Side-chain replacements in a minibinder against an Smr domain-containing protein

The binder covered an exposed strand edge on an Smr domain-containing protein from Bacillota, together with the flanking loops and a neighbouring helix bearing charged side chains. All structures, and all judgments of whether binding rose, fell or held, were computed rather than measured.

Target sequence: MTEYRHGSVVELDIHGETRESAMHLLTHWLSHTPADVQEVRVIHGCHGGTVLRDMVRRQLKHPRIASKLITLNPGETRLILKKG

Starting binder (91 residues): LPKWSERRARALLREMLRIIDSDPKLSAKKKRKFRRQIRRLTRQLVAGQPNYFVIGDGGAGANDDDPNYMEVNDHDDAVFDRLRRVLLRFQ

Predicted complex (target, then binder):
Amino acid sequence: MTEYRHGSVVELDIHGETRESAMHLLTHWLSHTPADVQEVRVIHGCHGGTVLRDMVRRQLKHPRIASKLITLNPGETRLILKKG
Amino acid sequence: LPKWSERRARALLREMLRIIDSDPKLSAKKKRKFRRQIRRLTRQLVAGQPNYFVIGDGGAGANDDDPNYMEVNDHDDAVFDRLRRVLLRFQ
């Protein structure tokens, strides 16, 4: 999982991870994320299957997540975080 | 973002609402939630604001009673995919 931060937005690239590994990595990251991070852009891709996308959108649950946004970019899901 | 004309946004709204209203698997509650999302999207497009659909949270904060959130199932995802394809045709 690759992490890149710009301001209060963090980009987490999980494409190429297995569903189980990505869920573990995301859950761990959300539990330890700095309080000033407001948004996570999860890059899961849209070619070659929907397993990671479906996990992020429907299976991933965490108390830091306030909402999930679907944009026109089918390869990403945005998580709006509660202030930590 | 570039602003859409009101005429273009109304045409998109009509097409998306037709998809929702004619869907045989959506409950009345779910149809109301999709309509709310579609109207928000068209307002965002006219205003030149970032456009997105809001789906259910992964935590304890929001629930299905909140009109601004929607927990999604496989059919709801297929409906969002149809709506996204319609939006792309208008761009």

In the starting model, binder F53 and I55, in strand 1, formed backbone hydrogen bonds with target I70 and K68, respectively. The binder's helix 3 ran from target R58 past I70 to L72. Each candidate was made from, and compared with, the best design up to that point, called the reference. Replacements always refer to binder residues.

1. Y52→A with I55→R was likely a setback. In the reference, loop residue Y52 had rested on target L69, and I55 against target R57, K68 and I70. The candidate could not be placed reliably on the target. Removing an aromatic ring and bringing a positive charge near basic residues were both plausible causes.

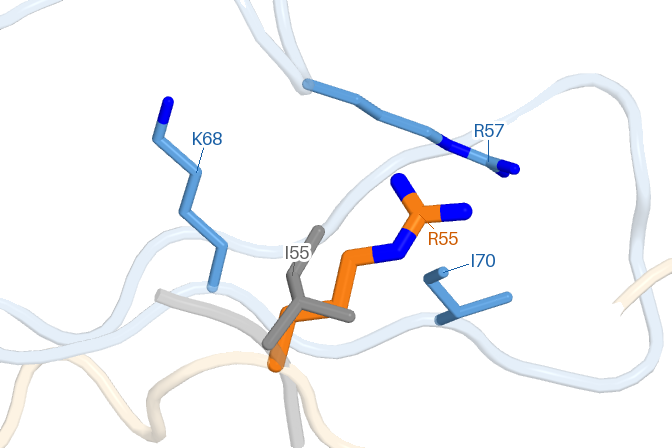
I55→R laid onto the reference pose near target R57, K68 and I70, with the old side chain gray, the new orange and target residues blue. The close-ups each come from a single predicted structure, whose polar contacts are dashed; only those that persist from model to model count as bonds in the text.

2. The Y52→F, F53→A, D77→L candidate was predicted to bind less avidly than the reference. Binder Y52 had contacted target L69, F53 had paired with target I70, and D77, in helix 3, had formed a salt bridge with target R58 while lying near the like-charged target D54. No dependable complex emerged to apportion the loss, although alanine generally supports a strand less well than phenylalanine.

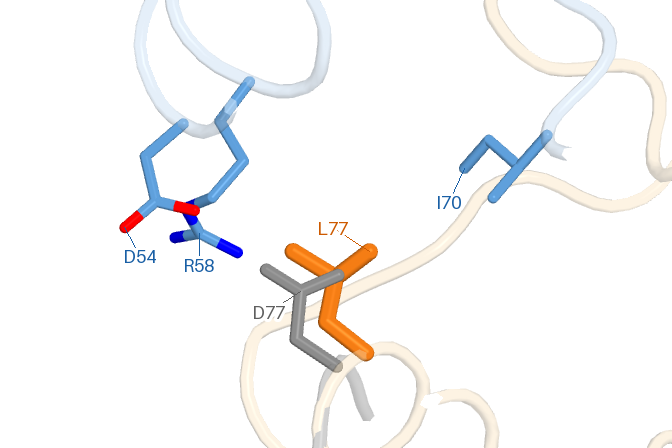
D77→L with target D54, R58 and I70.

3. For F53→L with R84→K, the prediction was poorer binding. Binder F53 had bonded to target I70 through its backbone, and R84, in helix 3, had lain against target L72, near the positive charge of target R57. Both replacements preserved chemical class, yet the binding mode became uncertain. The contacts did not explain why.

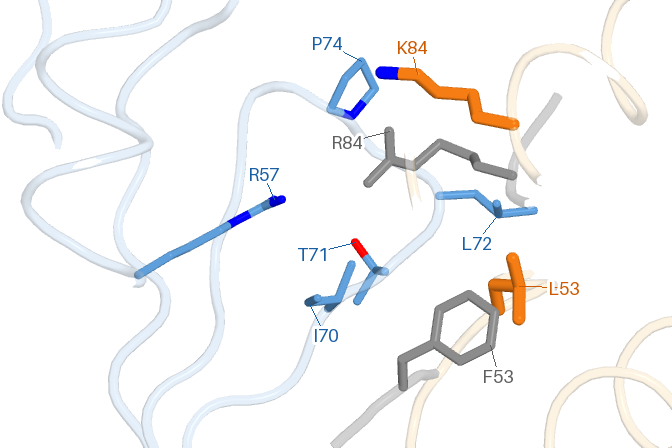
R84→K and F53→L with target R57, I70, T71, L72 and P74.

4. The N51→P, D57→A candidate looked, by prediction, like a far better binder than the reference. These loop positions flanking strand 1 had only grazed the target; now P51 sat against target L72 and A57 against target I65. Nonpolar side chains presumably suited those aliphatic partners better, outweighing a lost backbone hydrogen bond between binder G58 and target H62. Both replacements were carried forward.

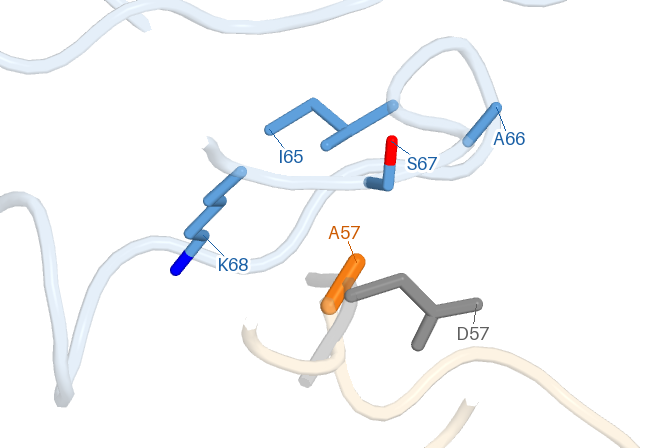
D57→A with target I65, A66, S67 and K68.

5. The complex bearing I55→E and A57→D was expected to be far looser than that of the reference. Binder I55 had nestled among target R57, K68 and I70, and A57 against target I65. No reliable arrangement was found for the candidate. Carboxylates are costly to remove from water and probably suited these contacts poorly, despite the basic residues nearby.

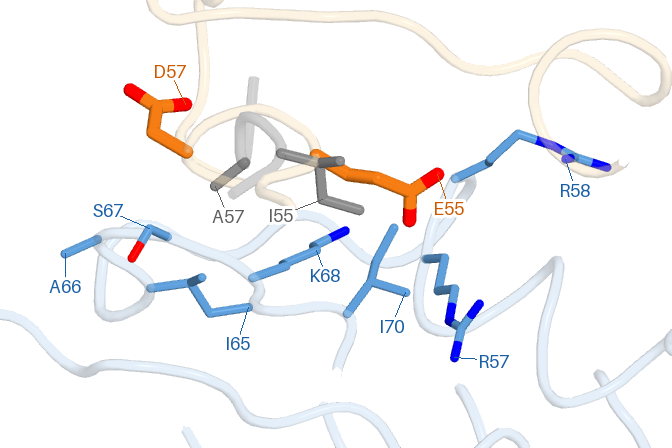
I55→E and A57→D with target R57, I65, K68 and I70.

6. R84→M with L87→V was likely an improvement. In helix 3, R84 had touched target L72 and P74, whereas M84 lay along target I70, T71 and L72; V87 kept the leucine's contact with target L72. A flexible, uncharged side chain plausibly fitted this largely nonpolar patch. Elsewhere, binder D74 left the vicinity of target D54, and binder D77 lost a salt bridge to target R53. Both replacements entered the reference.

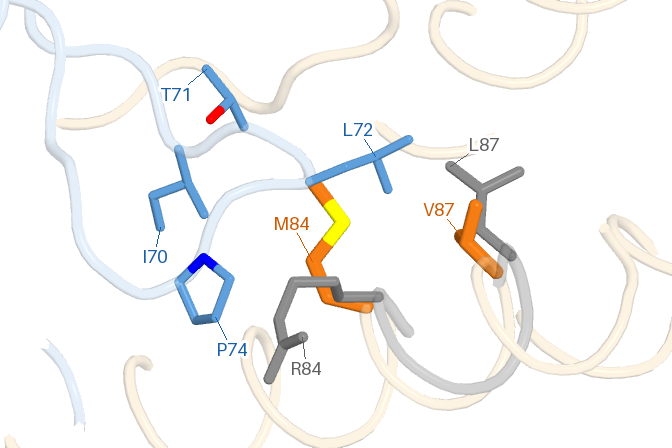
R84→M and L87→V with target I70, T71, L72 and P74.

7. The V54→Y, I55→D, E71→K candidate was predicted to bind far less avidly than the reference. Binder V54 had contacted target L69 and I55 had met target R57, K68 and I70, while loop residue E71 had no steady partner. The candidate's placement was unresolved. Aspartate, a poor strand former, and the bulkier tyrosine may each have disturbed the pairing.

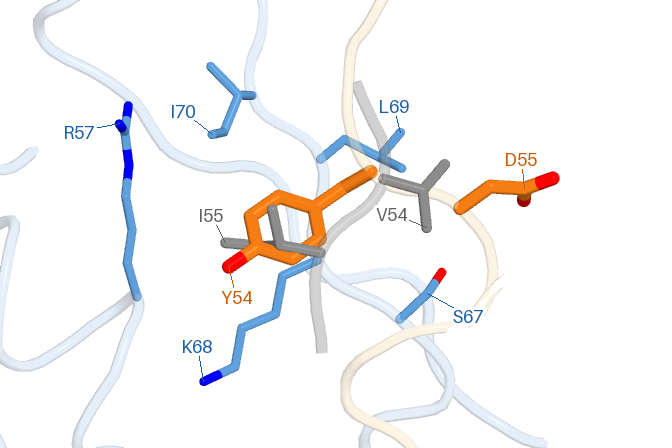
I55→D and V54→Y laid onto the reference pose, with target R57, K68, L69 and I70.

8. The computed verdict on I55→Q, F80→V and L88→Y was much poorer binding. Q55 kept the strand pairing but exchanged packing against target R57 for a hydrogen bond to its backbone. In helix 3, V80 still reached target I70, and Y88 traded packing against target L72 for a bond to its backbone and contact with target P74. Binder M84 lost target I70. The new hydrogen bonds apparently did not repay the reduced nonpolar coverage.

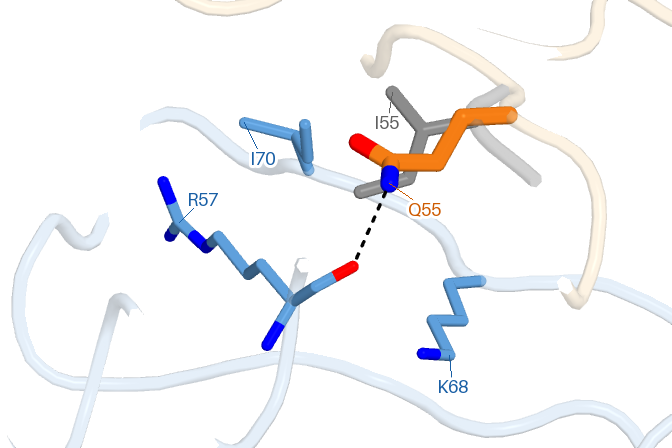
I55→Q with target R57, K68 and I70.

9. As modelled, the I55→L, M84→E candidate looked like a worse binder than the reference. L55 retained the isoleucine's partners, but E84 gave up target I70, T71 and L72 for a salt bridge with target R57. This suggested that covering the patch was worth more than the charge pair, although the altered shape at position 55 may also have mattered.

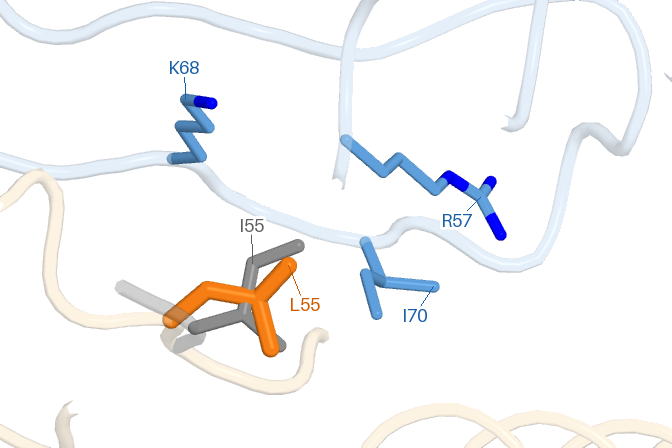
I55→L with target R57, K68 and I70.

10. With G58→A, D77→E and M84→H, the predicted complex was looser than with the reference. Loop residue A58 reached target K61, which glycine had only skimmed. E77 formed salt bridges with target R53 and R57 instead of R58, still near target D54. H84 bonded to the backbone of target L72 but left target I70 and T71, and binder L88 lost target L72. The lost packing may have outweighed the gains.

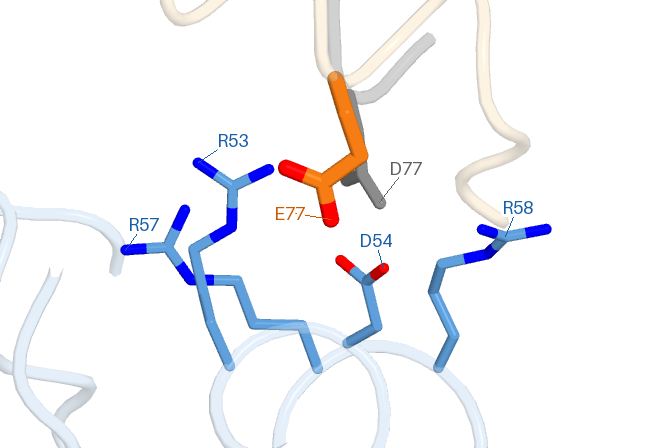
D77→E with target R53, D54, R57 and R58.

11. Together, G58→A, D77→L and L88→R were likely an improvement. A58 again met target K61. L77 surrendered the salt bridge with target R58, removed a like charge from beside target D54, and lay against target R57 and R58, presumably along their aliphatic stems. R88 replaced the leucine's packing against target L72 with a hydrogen bond to its backbone and contact with target P74. All three were carried forward, their individual shares unknown.

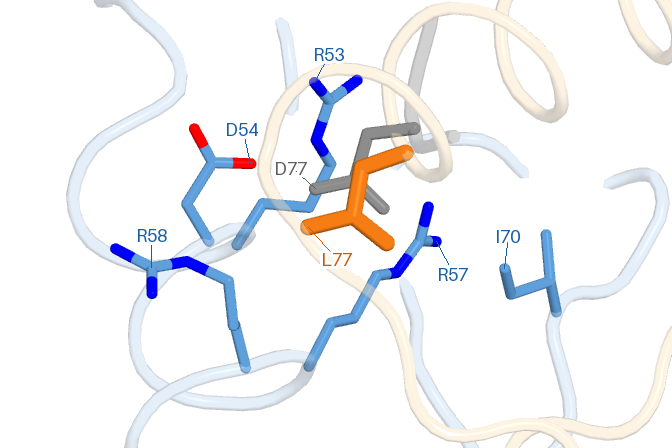
D77→L with target R53, D54, R57, R58 and I70.

12. The V54→I, L77→E candidate was expected to bind less avidly than the reference. I54 touched target L69 as valine had. E77 gained a salt bridge with target R57, but lost the leucine's packing against target R57 and R58 and brought a negative charge near target D54, which seemed the likelier source of the decline. Binder R88 also lost target P74.

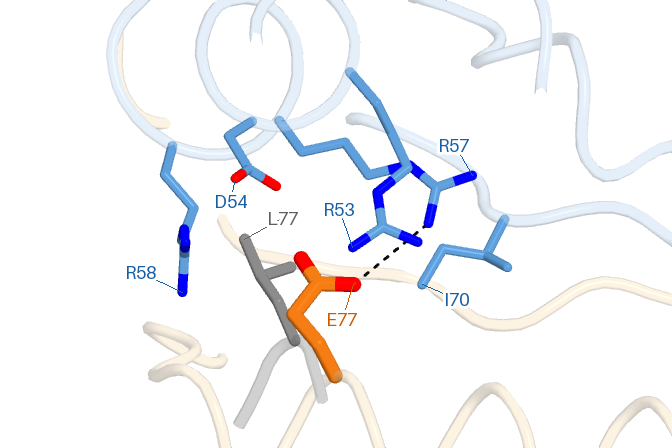
L77→E with target R53, D54, R57, R58 and I70.

13. For D76→T with L77→D, the prediction was poorer binding. Position 76, in helix 3, had no lasting target contact before or after. D77 recovered its salt bridge with target R58, but no longer covered target R57 and again approached target D54. The site therefore appeared to prefer leucine to an acid, although an indirect effect of T76 was not excluded.

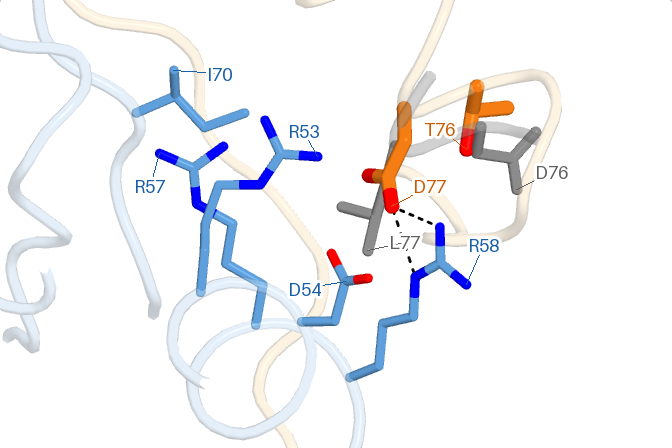
L77→D and D76→T with target R53, D54, R57 and R58.

14. The F53→Q, A57→I, D74→T candidate looked, in the computation, like a far worse binder than the reference. The binder shifted: I57 left target I65 and took the role of binder I55 against target R57, K68 and I70, while V54 replaced position 53 in pairing with target I70. Q53 met target L69, binder P51 lost target L72, and T74 lacked the aspartate's salt bridge to target R58. The added isoleucine may have encouraged a competing strand register.

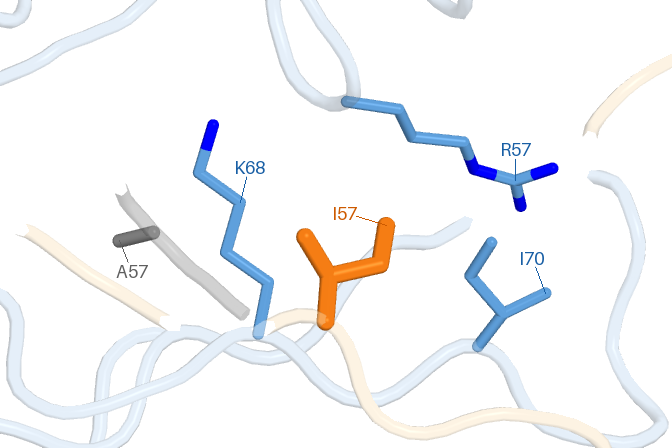
A57→I with target R57, K68 and I70, the old binder laid onto the new pose.

15. The complex bearing D23→S and I38→S was predicted to be about as tight as that of the reference. Neither position, in a loop and in helix 2 respectively, engaged the target steadily with either side chain, which probably accounted for the tolerance. The reference was kept.

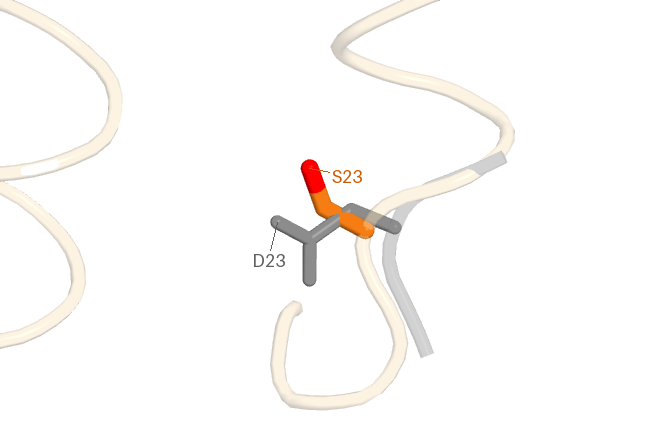
D23→S, with no target residue close enough to be drawn.

16. F53→Y, V54→A and F80→I were together likely a setback. Y53 preserved the backbone pairing with target I70, and I80 still leaned on that residue. A54, however, scarcely reached target L69, which valine had covered, and binder R88 lost target P74. Shortening the strand side chain was the most evident, though unproven, cause.

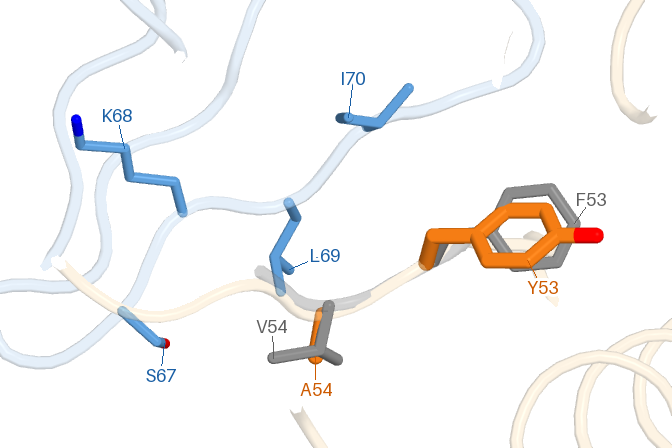
F53→Y and V54→A with target S67, K68, L69 and I70.

17. The Y52→L, A60→R, L77→Y candidate was predicted to bind far less avidly than the reference. L52 stayed on target L69, and loop position 60 lost a marginal contact with target K82. Y77 remained against target R57 and R58, adding a hydrogen bond to the former's backbone, while binder R88 lost target P74. These modest changes did not explain so large a decline.

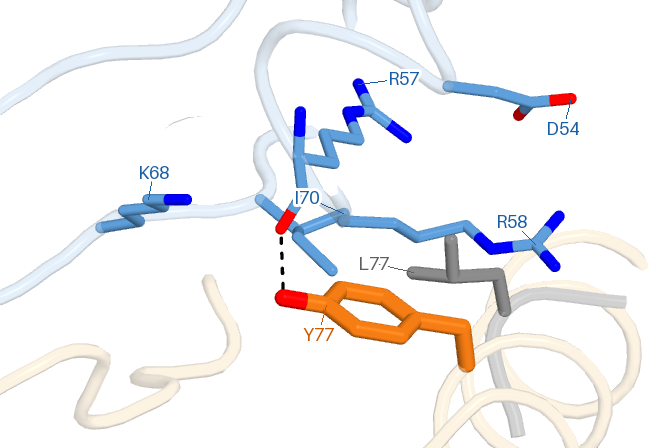
L77→Y with target D54, R57, R58, K68 and I70.

18. The computed result of I55→L with N73→Y was poorer binding. L55 retained the contacts with target R57, K68 and I70, including the backbone bond, and loop position 73 only brushed target R58 in either form. The contacts offered no explanation, although β-branched isoleucine generally favors a strand more than leucine does.

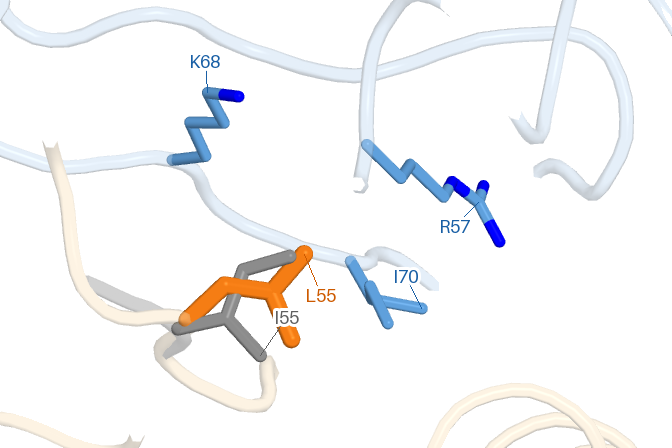
I55→L with target R57, K68 and I70.

19. The I55→F, R88→V candidate was modelled as a weaker binder than the reference. F55 kept the isoleucine's partners, though its ring may have fitted them less well. V88 lost the hydrogen bond to the backbone of target L72 and the contact with target P74, as might be expected of a short side chain with no donor.

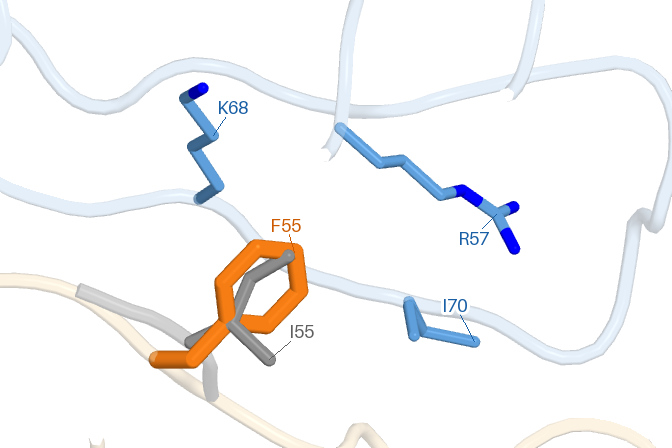
I55→F with target R57, K68 and I70.

The best design overall was candidate 11, which carried N51→P, D57→A, G58→A, D77→L, R84→M, L87→V and L88→R. It was predicted to bind far better than the starting binder, and its interface was modelled with confidence.

Final binder: LPKWSERRARALLREMLRIIDSDPKLSAKKKRKFRRQIRRLTRQLVAGQPPYFVIGAAGAGANDDDPNYMEVNDHDLAVFDRLMRVVRRFQ

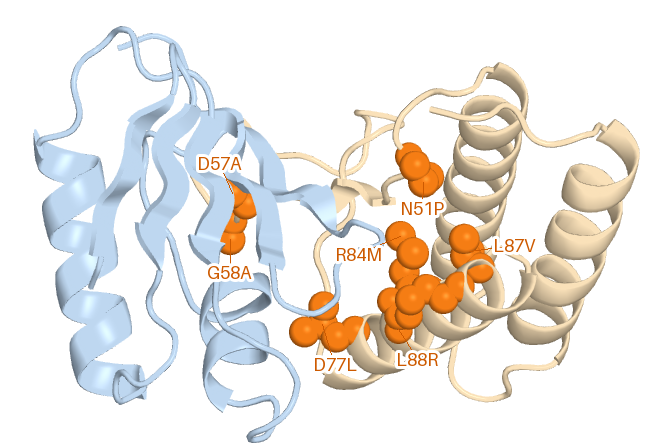
The whole final complex, with the target pale blue, the binder pale orange and side chains that differ from the start as orange spheres.

Because replacements were always tested in groups, the preferences at single positions remained inferences. The predictions favored a binder strand paired through positions 53 and 55 with the backbone of target I70 and K68, with binder Y52 and V54 covering target L69. Phenylalanine at 53 and isoleucine at 55 were best retained: every candidate that changed either fared worse, even with another hydrophobic residue. In the flanking loops, compact nonpolar residues were favored, with P51, A57 and A58 against target L72, I65 and K61, respectively.

Along helix 3, the predictions favored leucine at 77 against target R57 and R58, and nonpolar F80, M84 and V87 over the target surface from I70 to L72. Polar contacts bordered this core, with binder D74 and D81 forming salt bridges to target R58 and R53, and binder R88 bonding to the backbone of target L72. The predictions disfavored candidates with charged or polar residues at 55, acids at 57, 77 or 84, a shortened side chain at 54, or a bulky one at 57. On this surface, a new salt bridge or hydrogen bond seldom appeared to compensate for lost nonpolar packing.